Engineer: The target is a DUF2478 domain-containing protein from Rhodoblastus: MNAIENNDRFLSARFPVDVLSNPLTALVYEESFDIGKIFAAIAEHARGAGFRLGGVMEKPAAAPALGRRCDMHLQDLTTGQTIKISEERGALARGCRLDHDGLARICALVLSSLPDCDLILLNKFGKSEAEGGGFRCIISDALALEVPVYIGVPRRNLAAWQAFAGDFGTEVEAAALFAAFVAP

The starting binder is: DDDDDDDDDDDDEDMSDEEWLERRIAKGKKLTEELMEELEETGSSSAYLQYVILTHRLKRLERRLERLKQ

Predicted complex (target, then binder):
Amino acid sequence: MNAIENNDRFLSARFPVDVLSNPLTALVYEESFDIGKIFAAIAEHARGAGFRLGGVMEKPAAAPALGRRCDMHLQDLTTGQTIKISEERGALARGCRLDHDGLARICALVLSSLPDCDLILLNKFGKSEAEGGGFRCIISDALALEVPVYIGVPRRNLAAWQAFAGDFGTEVEAAALFAAFVAP
Amino acid sequence: DDDDDDDDDDDDEDMSDEEWLERRIAKGKKLTEELMEELEETGSSSAYLQYVILTHRLKRLERRLERLKQ
């Protein structure tokens, strides 16, 4: 349901407030939940109020059923630059091969603009992050600068996230927060 | 890259960095109080997100002020 038992104060019936004492918020979700929906809502509201976003969002593959096979992109939220992180393979290839140079480039973009950001959105805390890689340096730099971070945490990775975050991260159910954002 | 938005007052050239930060912090506290009231009254998603962002911006300013006083 919620982490409300660790929070005796709410500014609103829908929005947890005590999580605001920590800049790092995990949006915990089941894999069936479209995490992009809450990030789009957050980004829309933040930009509408004139705040500067940083971080990384995975753009959904718009691959048609006709075998657009390997078209994975990450978008730097500060510049809007989209970097392909998959390698095109021949027409017979069925999977995507990860382009580690692309990953490194988008991480460098995010880090370079991070001190000027008001909010950082990271689409996923996955195995890479749990093992000390991926977006972990972005998280660490944002925390040091007191820039709030929302990061998606698939429930299957929750234990790894808790081991990483310890007491300085807060957990919120993504579906619940999304419902609060779309309610009148 | 350093014409960033903490330069909101070209009119206050003689103000010390400490005084400038104190004014920014006072304005920030007032604004976050107003956002909390709006959030409590309306449940606005926009007010909530602004409150989150500005609360952390305020903490960052307070740390900068603390460092100047050291």
């Amino acid at each position: 349901m919620n982490a409300i038992e660790n929070n005796d104060r709410f500014l609103s019936a829908r929005f947890p407030v005590d999580v605001l004492s920590n800049p790092l918020t995990a949006l915990v979700y089941e894999e069936s939940f479209d995490i992009g929906k809450i990030f789009a809502a957050i980004a829309e509201h933040a930009r509408g109020a004139g705040f500067r976003l940083g971080g990384v969002m995975e753009k959904p593959a718009a691959a048609p059923a006709l075998g657009r096979r390997c078209d994975m992109h990450l978008q730097d939220l500060t510049t809007g630059q989209t970097i392909k992180i998959s390698e095109e393979r021949g027409a017979l290839a069925r999977g995507c091969r990860l382009d580690h140079d692309g990953l490194a480039r988008i991480c460098a973009l995010v880090l370079s603009s991070l001190p000027d950001c008001d909010l950082i959105l990271l689409n996923k805390f996955g195995k890479s992050e749990a093992e000390g890689g991926g977006f972990r340096c972005i998280i660490s730099d944002a925390l040091a600068l007191e820039v709030p971070v929302y990061i998606g945490v698939p429930r299957r990775n929750l234990a790894a996230w808790q081991a990483f975050a310890g007491d300085f991260g807060t957990e919120v159910e993504a579906a619940a927060l999304f419902a609060a954002f779309v309610a009148p | 890259d350093d014409d960033d938005d903490d330069d909101d007052d070209d009119d206050d050239e003689d103000m010390s960095d400490e005084e400038w930060l104190e004014r920014r912090i006072a304005k920030g506290k007032k604004l976050t109080e107003e956002l909390m009231e709006e959030l409590e009254e309306t449940g606005s998603s926009s007010a909530y997100l602004q409150y989150v962002i500005l609360t952390h911006r305020l903490k960052r300013l307070e740390r900068r002020l603390e460092r100047l006083k050291q």

Analyst: Every structure here, and every verdict on whether binding rises, falls or holds, is computed rather than measured.

Engineer: Lys59, in the binder's third helix, hydrogen-bonds to the backbone of target Ser21 and rests against target Glu146. Explain what K59Q does to binding.

Analyst: It is predicted to impair binding. Gln59 only grazes target Leu20 and Glu146, and binder His56 loses Glu146 too. Removing a positive charge beside that acidic residue probably contributes. The starting design remains the current lead.

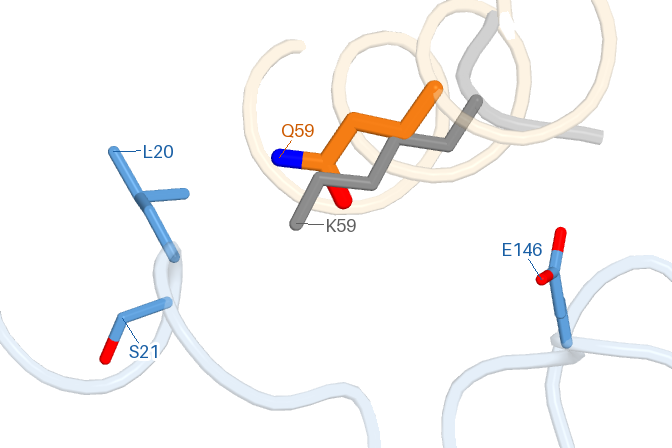
K59Q beside target Leu20, Ser21 and Glu146, with the old side chain gray, the new one orange and target residues blue. Throughout, dashed lines are the polar contacts of just the one model drawn; only those that persist from model to model count as bonds in the text.

Engineer: In the same helix, Ser46 brushes target His45, Leu49 packs against target Ile42, His45 and Ala46, Ile53 meets target Phe51 and Leu119, and Arg57 touches Phe51 and salt-bridges target Asp118. Would S46V/L49H/I53L/R57K make a poorer binder?

Analyst: Yes, a much poorer one is predicted, with no reliable placement on the target. Polar histidine may suit Leu49's largely hydrophobic site badly, but the four effects can't be separated.

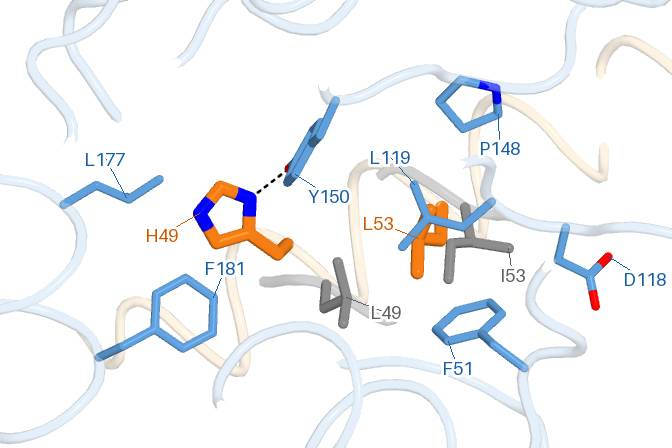
L49H and I53L, with target Phe51, Leu119 and Phe181.

Engineer: Is binding better after D4A/L49E/I53V/L54R? That changes Leu49 and Ile53 again, along with Leu54, which lies against target Phe51, and Asp4, in a loop with no lasting contact.

Analyst: No, it's predicted to be worse, and the binder sits differently. Glu49 hydrogen-bonds to target His45, Val53 keeps only Phe51, and Arg54 finds no stable partner. Charging two hydrophobic positions plausibly undoes the original fit.

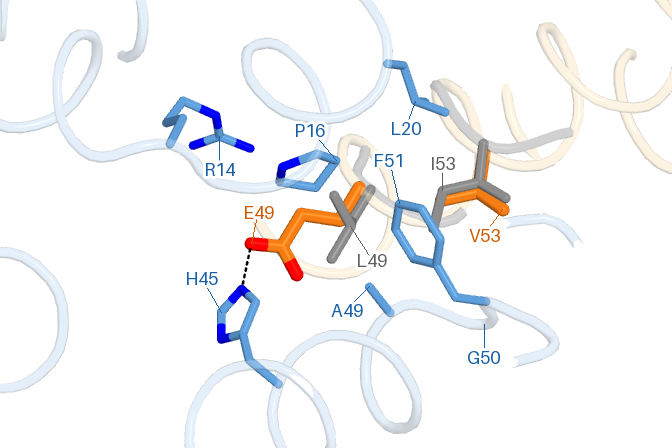
L49E and I53V near target Pro16, His45 and Phe51, with the old binder laid onto the new pose.

Engineer: What does D4E alone do, at that same loop position?

Analyst: It enhances predicted binding and becomes the current lead. Glu4 keeps the charge and still has no consistent target contact. Binder His56 now packs against target Leu20, but the contacts don't explain how such a remote mutation helps.

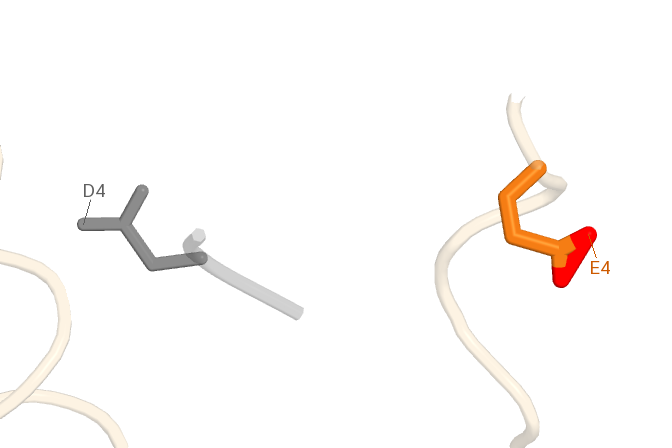
D4E, with the old binder laid onto the new pose and no target residue close enough to draw.

Engineer: In the second helix, Leu39 touches target Leu11 and Phe15, while Glu40 has no regular partner. In the third, Tyr48 contacts target Phe15, Pro16 and Phe181, and Arg63 salt-bridges target Glu146. Would L39F/E40R/Y48Q/R63Y weaken binding?

Analyst: Yes, severely, by prediction, and no credible complex emerges. Losing the salt bridge may matter, though no single mutation can be blamed.

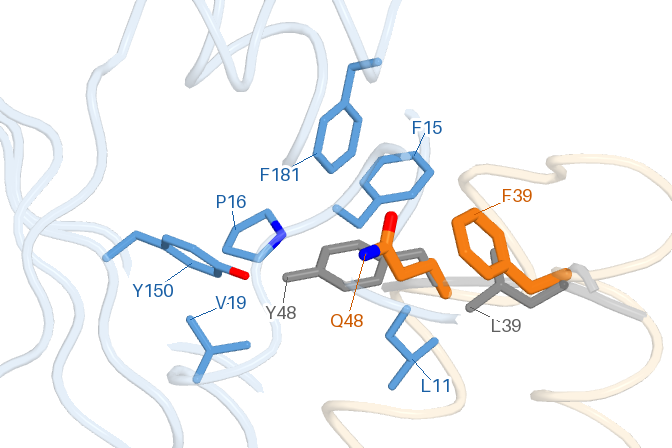
Y48Q and L39F, laid onto the earlier pose, near target Leu11, Phe15 and Pro16.

Engineer: Is binding better after L39F/E40H/S45G/Y48A? Alongside those three positions it changes Ser45, early in the third helix, which touches target His45 and hydrogen-bonds to the backbone of target Ala180 and Phe181.

Analyst: Better, yes, as modelled, so this is now the current lead. The binder shifts. Phe39 lies against target Arg14, Phe15 and Val17, His40 grazes Arg14, Gly45 makes only light contact, and Ala48 keeps Phe15. Binder Ser46 gains a hydrogen bond to target His45, and Leu49 trades target His45 and Ala46 for Phe181. Smaller side chains may let the helix reseat, but the credit belongs to the set.

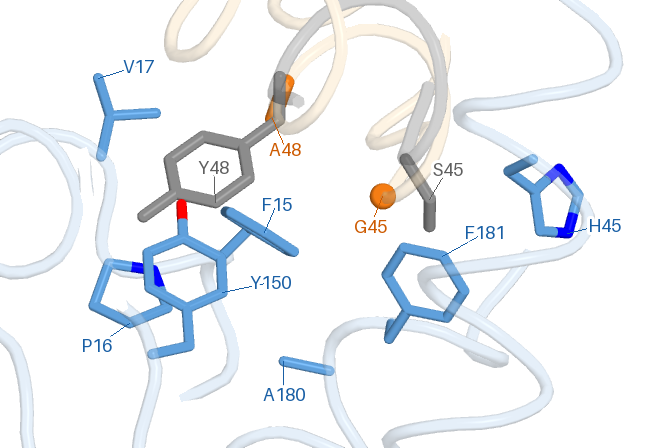
S45G and Y48A, with target Phe15, Ala180 and Phe181.

Engineer: Binder Gln50, Leu54 and Arg57 all touch target Phe51, Arg57 pairs with target Asp118, and Lys59 now just brushes target Glu146. Explain the effect of Q50E/L54E/R57V/K59D.

Analyst: Predicted binding drops sharply, with no dependable pose. Removing two positive charges and adding three negative ones probably suits a surface bearing Asp118 and Glu146 poorly.

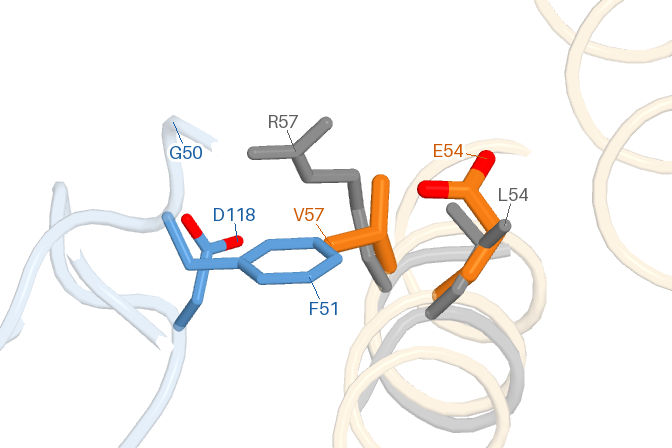
R57V and L54E, laid onto the earlier pose, beside target Phe51 and Asp118.

Engineer: Suppose G45A/L49K/R57Q/R63K were present. Gly45 skims target Phe15, Ala180 and Phe181, Leu49 packs against target Ile42 and Phe181, and both arginines form salt bridges. Is it a poorer binder?

Analyst: Yes, far poorer in the prediction, without a convincing docked position. Lysine would bring charge into a hydrophobic site, and glutamine cannot salt-bridge Asp118. Either could contribute.

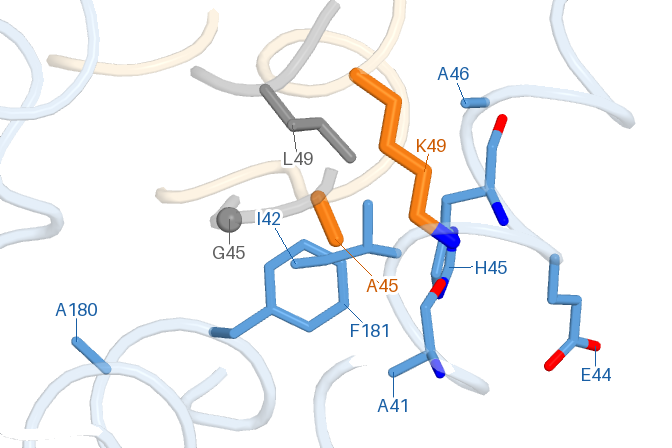
L49K and G45A, laid onto the earlier pose, near target Ile42, His45 and Phe181.

Engineer: Does F39V/S46L/L49E/R57I improve binding? It replaces the ring on target Phe15, the hydrogen bond to target His45, the leucine on target Ile42 and an Asp118 partner.

Analyst: No, it's expected to be much worse, and its placement is uncertain. Polar contacts turn hydrophobic while a hydrophobic one turns charged, so several mismatches may add up.

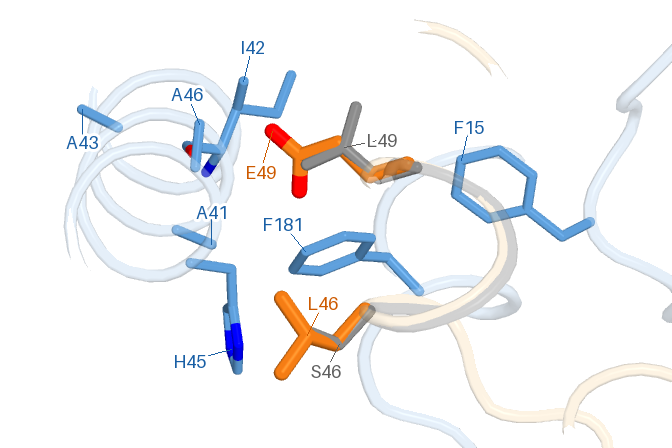
L49E and S46L, laid onto the earlier pose, with target Ile42, His45 and Phe181.

Engineer: What does T42M/G45V/L49E/I53L do? Thr42, in the second helix, grazes target Pro184. Gly45 and Leu49 sit by target Phe181, and Ile53 meets target Phe51, Asp118 and Leu119.

Analyst: It greatly impairs predicted binding, leaving no trustworthy pose. Charge at position 49 is again a suspect, although it never comes alone.

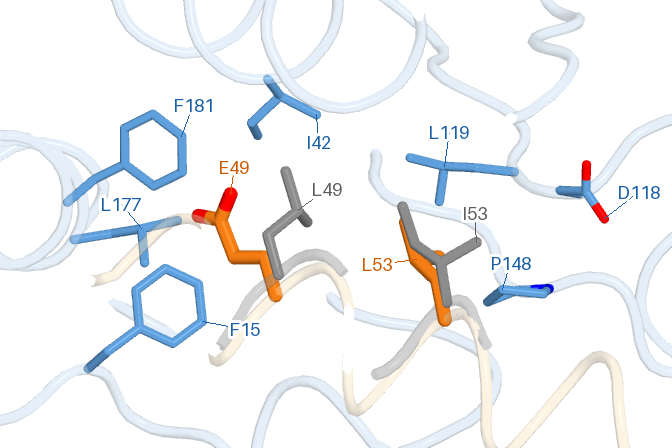
I53L and L49E, laid onto the earlier pose, near target Ile42, Leu119 and Phe181.

Engineer: Would L54V, shortening the leucine on target Phe51, make a poorer binder?

Analyst: Yes, it's modelled as poorer. Val54 still touches Phe51, but binder Tyr51 and Val52 lose target Val17, and His56 loses its hydrogen bond to target Ser21, despite gains elsewhere. Leucine's shape may help seat the whole helix.

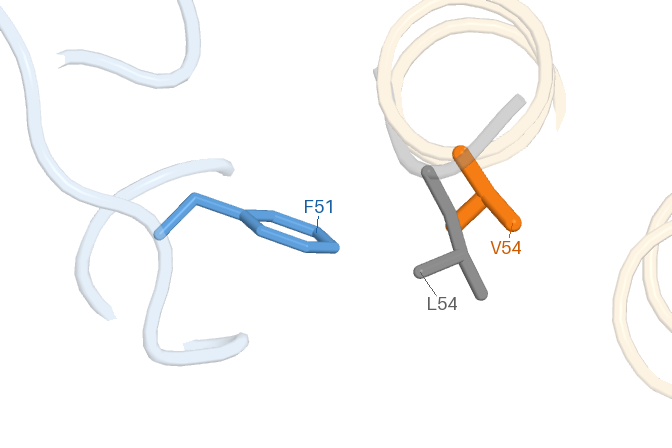
L54V beside target Phe51.

Engineer: That third-helix His56 bonds to Ser21's backbone and packs against target Pro23 and Pro148. Is binding better after H56I?

Analyst: No, the prediction is far worse. Ile56 touches Ser21 and Pro148, but its side chain cannot hydrogen-bond. Binder Arg60 also loses its salt bridge to target Asp118 and its bond to the backbone of target Glu146. Histidine seems to organize this polar region.

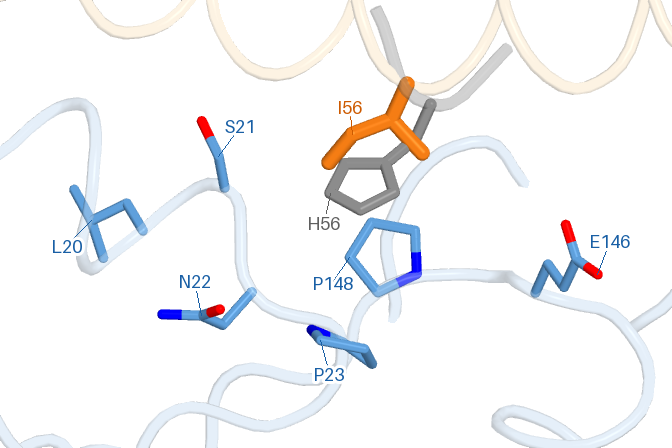
H56I, with target Ser21, Pro23 and Pro148.

Engineer: Explain what F39Q/G45W/L49M/K59H does. Phe39 and Leu49 pack against target Phe15 and Ile42 respectively, while Gly45 and Lys59 make glancing contacts.

Analyst: It lowers predicted binding. Trp45 reaches target Phe15, Ala41, His45 and Phe181, Met49 stays on Ile42, and His59 skims Glu146. Gln39 merely brushes target Arg9 and Arg14, so the added packing may not repay the lost ring.

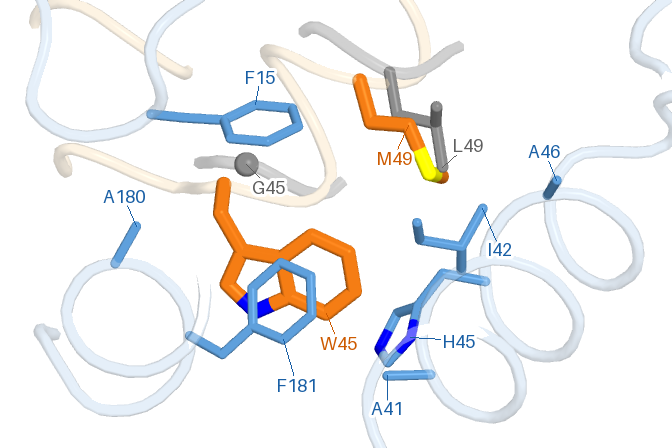
L49M and G45W, with target Phe15, Ile42, His45 and Phe181.

Engineer: Binder Ala48 touches target Phe15, Tyr51 meets target Val17, Leu54 meets target Phe51, and Arg63 pairs with target Glu146. Would A48L/Y51F/L54M/R63N weaken binding?

Analyst: Yes, greatly, as computed. The new residues at 51 and 54 keep their partners, but Leu48 turns to target Leu20, binder Phe39 loses Phe15, and Asn63 hardly reaches Glu146. Bulk at 48 and the missing salt bridge are both plausible causes.

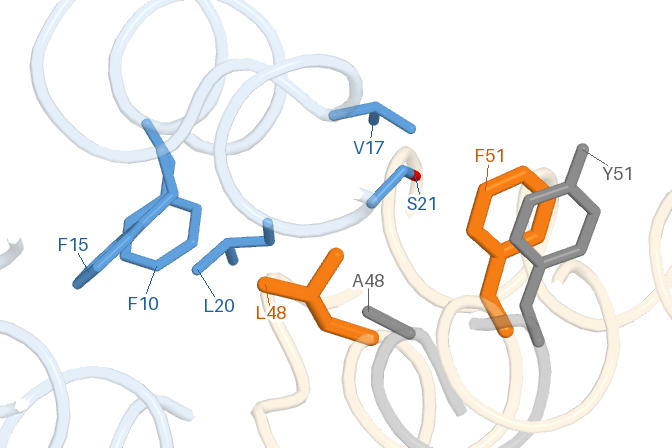
A48L and Y51F, near target Phe15, Val17 and Leu20.

Engineer: Is binding better after L49V, at the leucine against target Ile42 and Phe181?

Analyst: No, it's predicted to be far worse. Val49 keeps both and adds target His45 and Ala46, but binder Ser46 loses its hydrogen bond, Ala48 leaves Phe15 and Val52 leaves Val17. Hydrophobicity alone seems insufficient, perhaps because leucine's shape positions its neighbors.

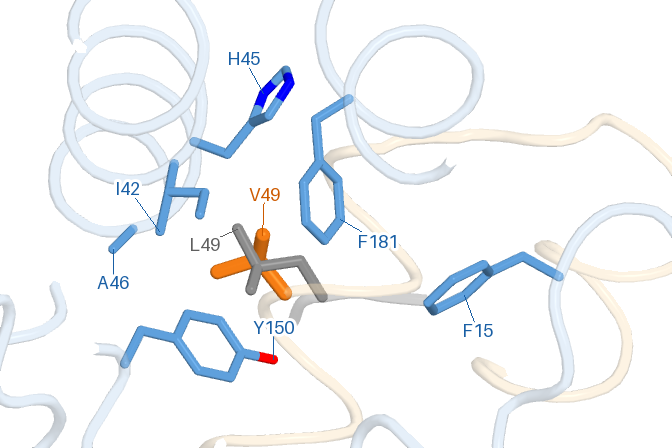
L49V, with target Ile42, His45, Ala46 and Phe181.

Engineer: Which design comes out best overall?

Analyst: The current lead, carrying D4E/L39F/E40H/S45G/Y48A, is predicted to bind far better than the start: DDDEDDDDDDDDEDMSDEEWLERRIAKGKKLTEELMEEFHETGSGSAALQYVILTHRLKRLERRLERLKQ

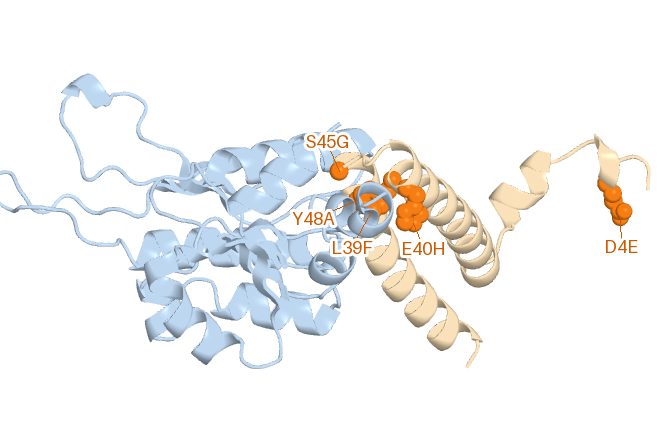
The final complex, with the target pale blue, the binder pale orange and side chains that differ from the start as orange spheres.

Engineer: So what does this target want from a binder?

Analyst: The predictions favor a helix with well-fitted hydrophobic side chains followed by polar ones. Single mutations support Leu49 against target Ile42 and Phe181, Leu54 against target Phe51, and His56 bonding to target Ser21's backbone. They also favor lysine over glutamine at 59 in the starting design and, for unclear reasons, glutamate at 4.

With less direct evidence, they favor Phe39 on target Phe15 and Val17, small residues at 45 and 48, Ser46 bonding to target His45, Ile53 on target Leu119, and arginines at 57, 60 and 63 facing target Asp118 and Glu146. They disfavor charge or valine at 49 and 54, a purely hydrophobic side chain at 56, and stripping positive charge from beside the target's acidic residues.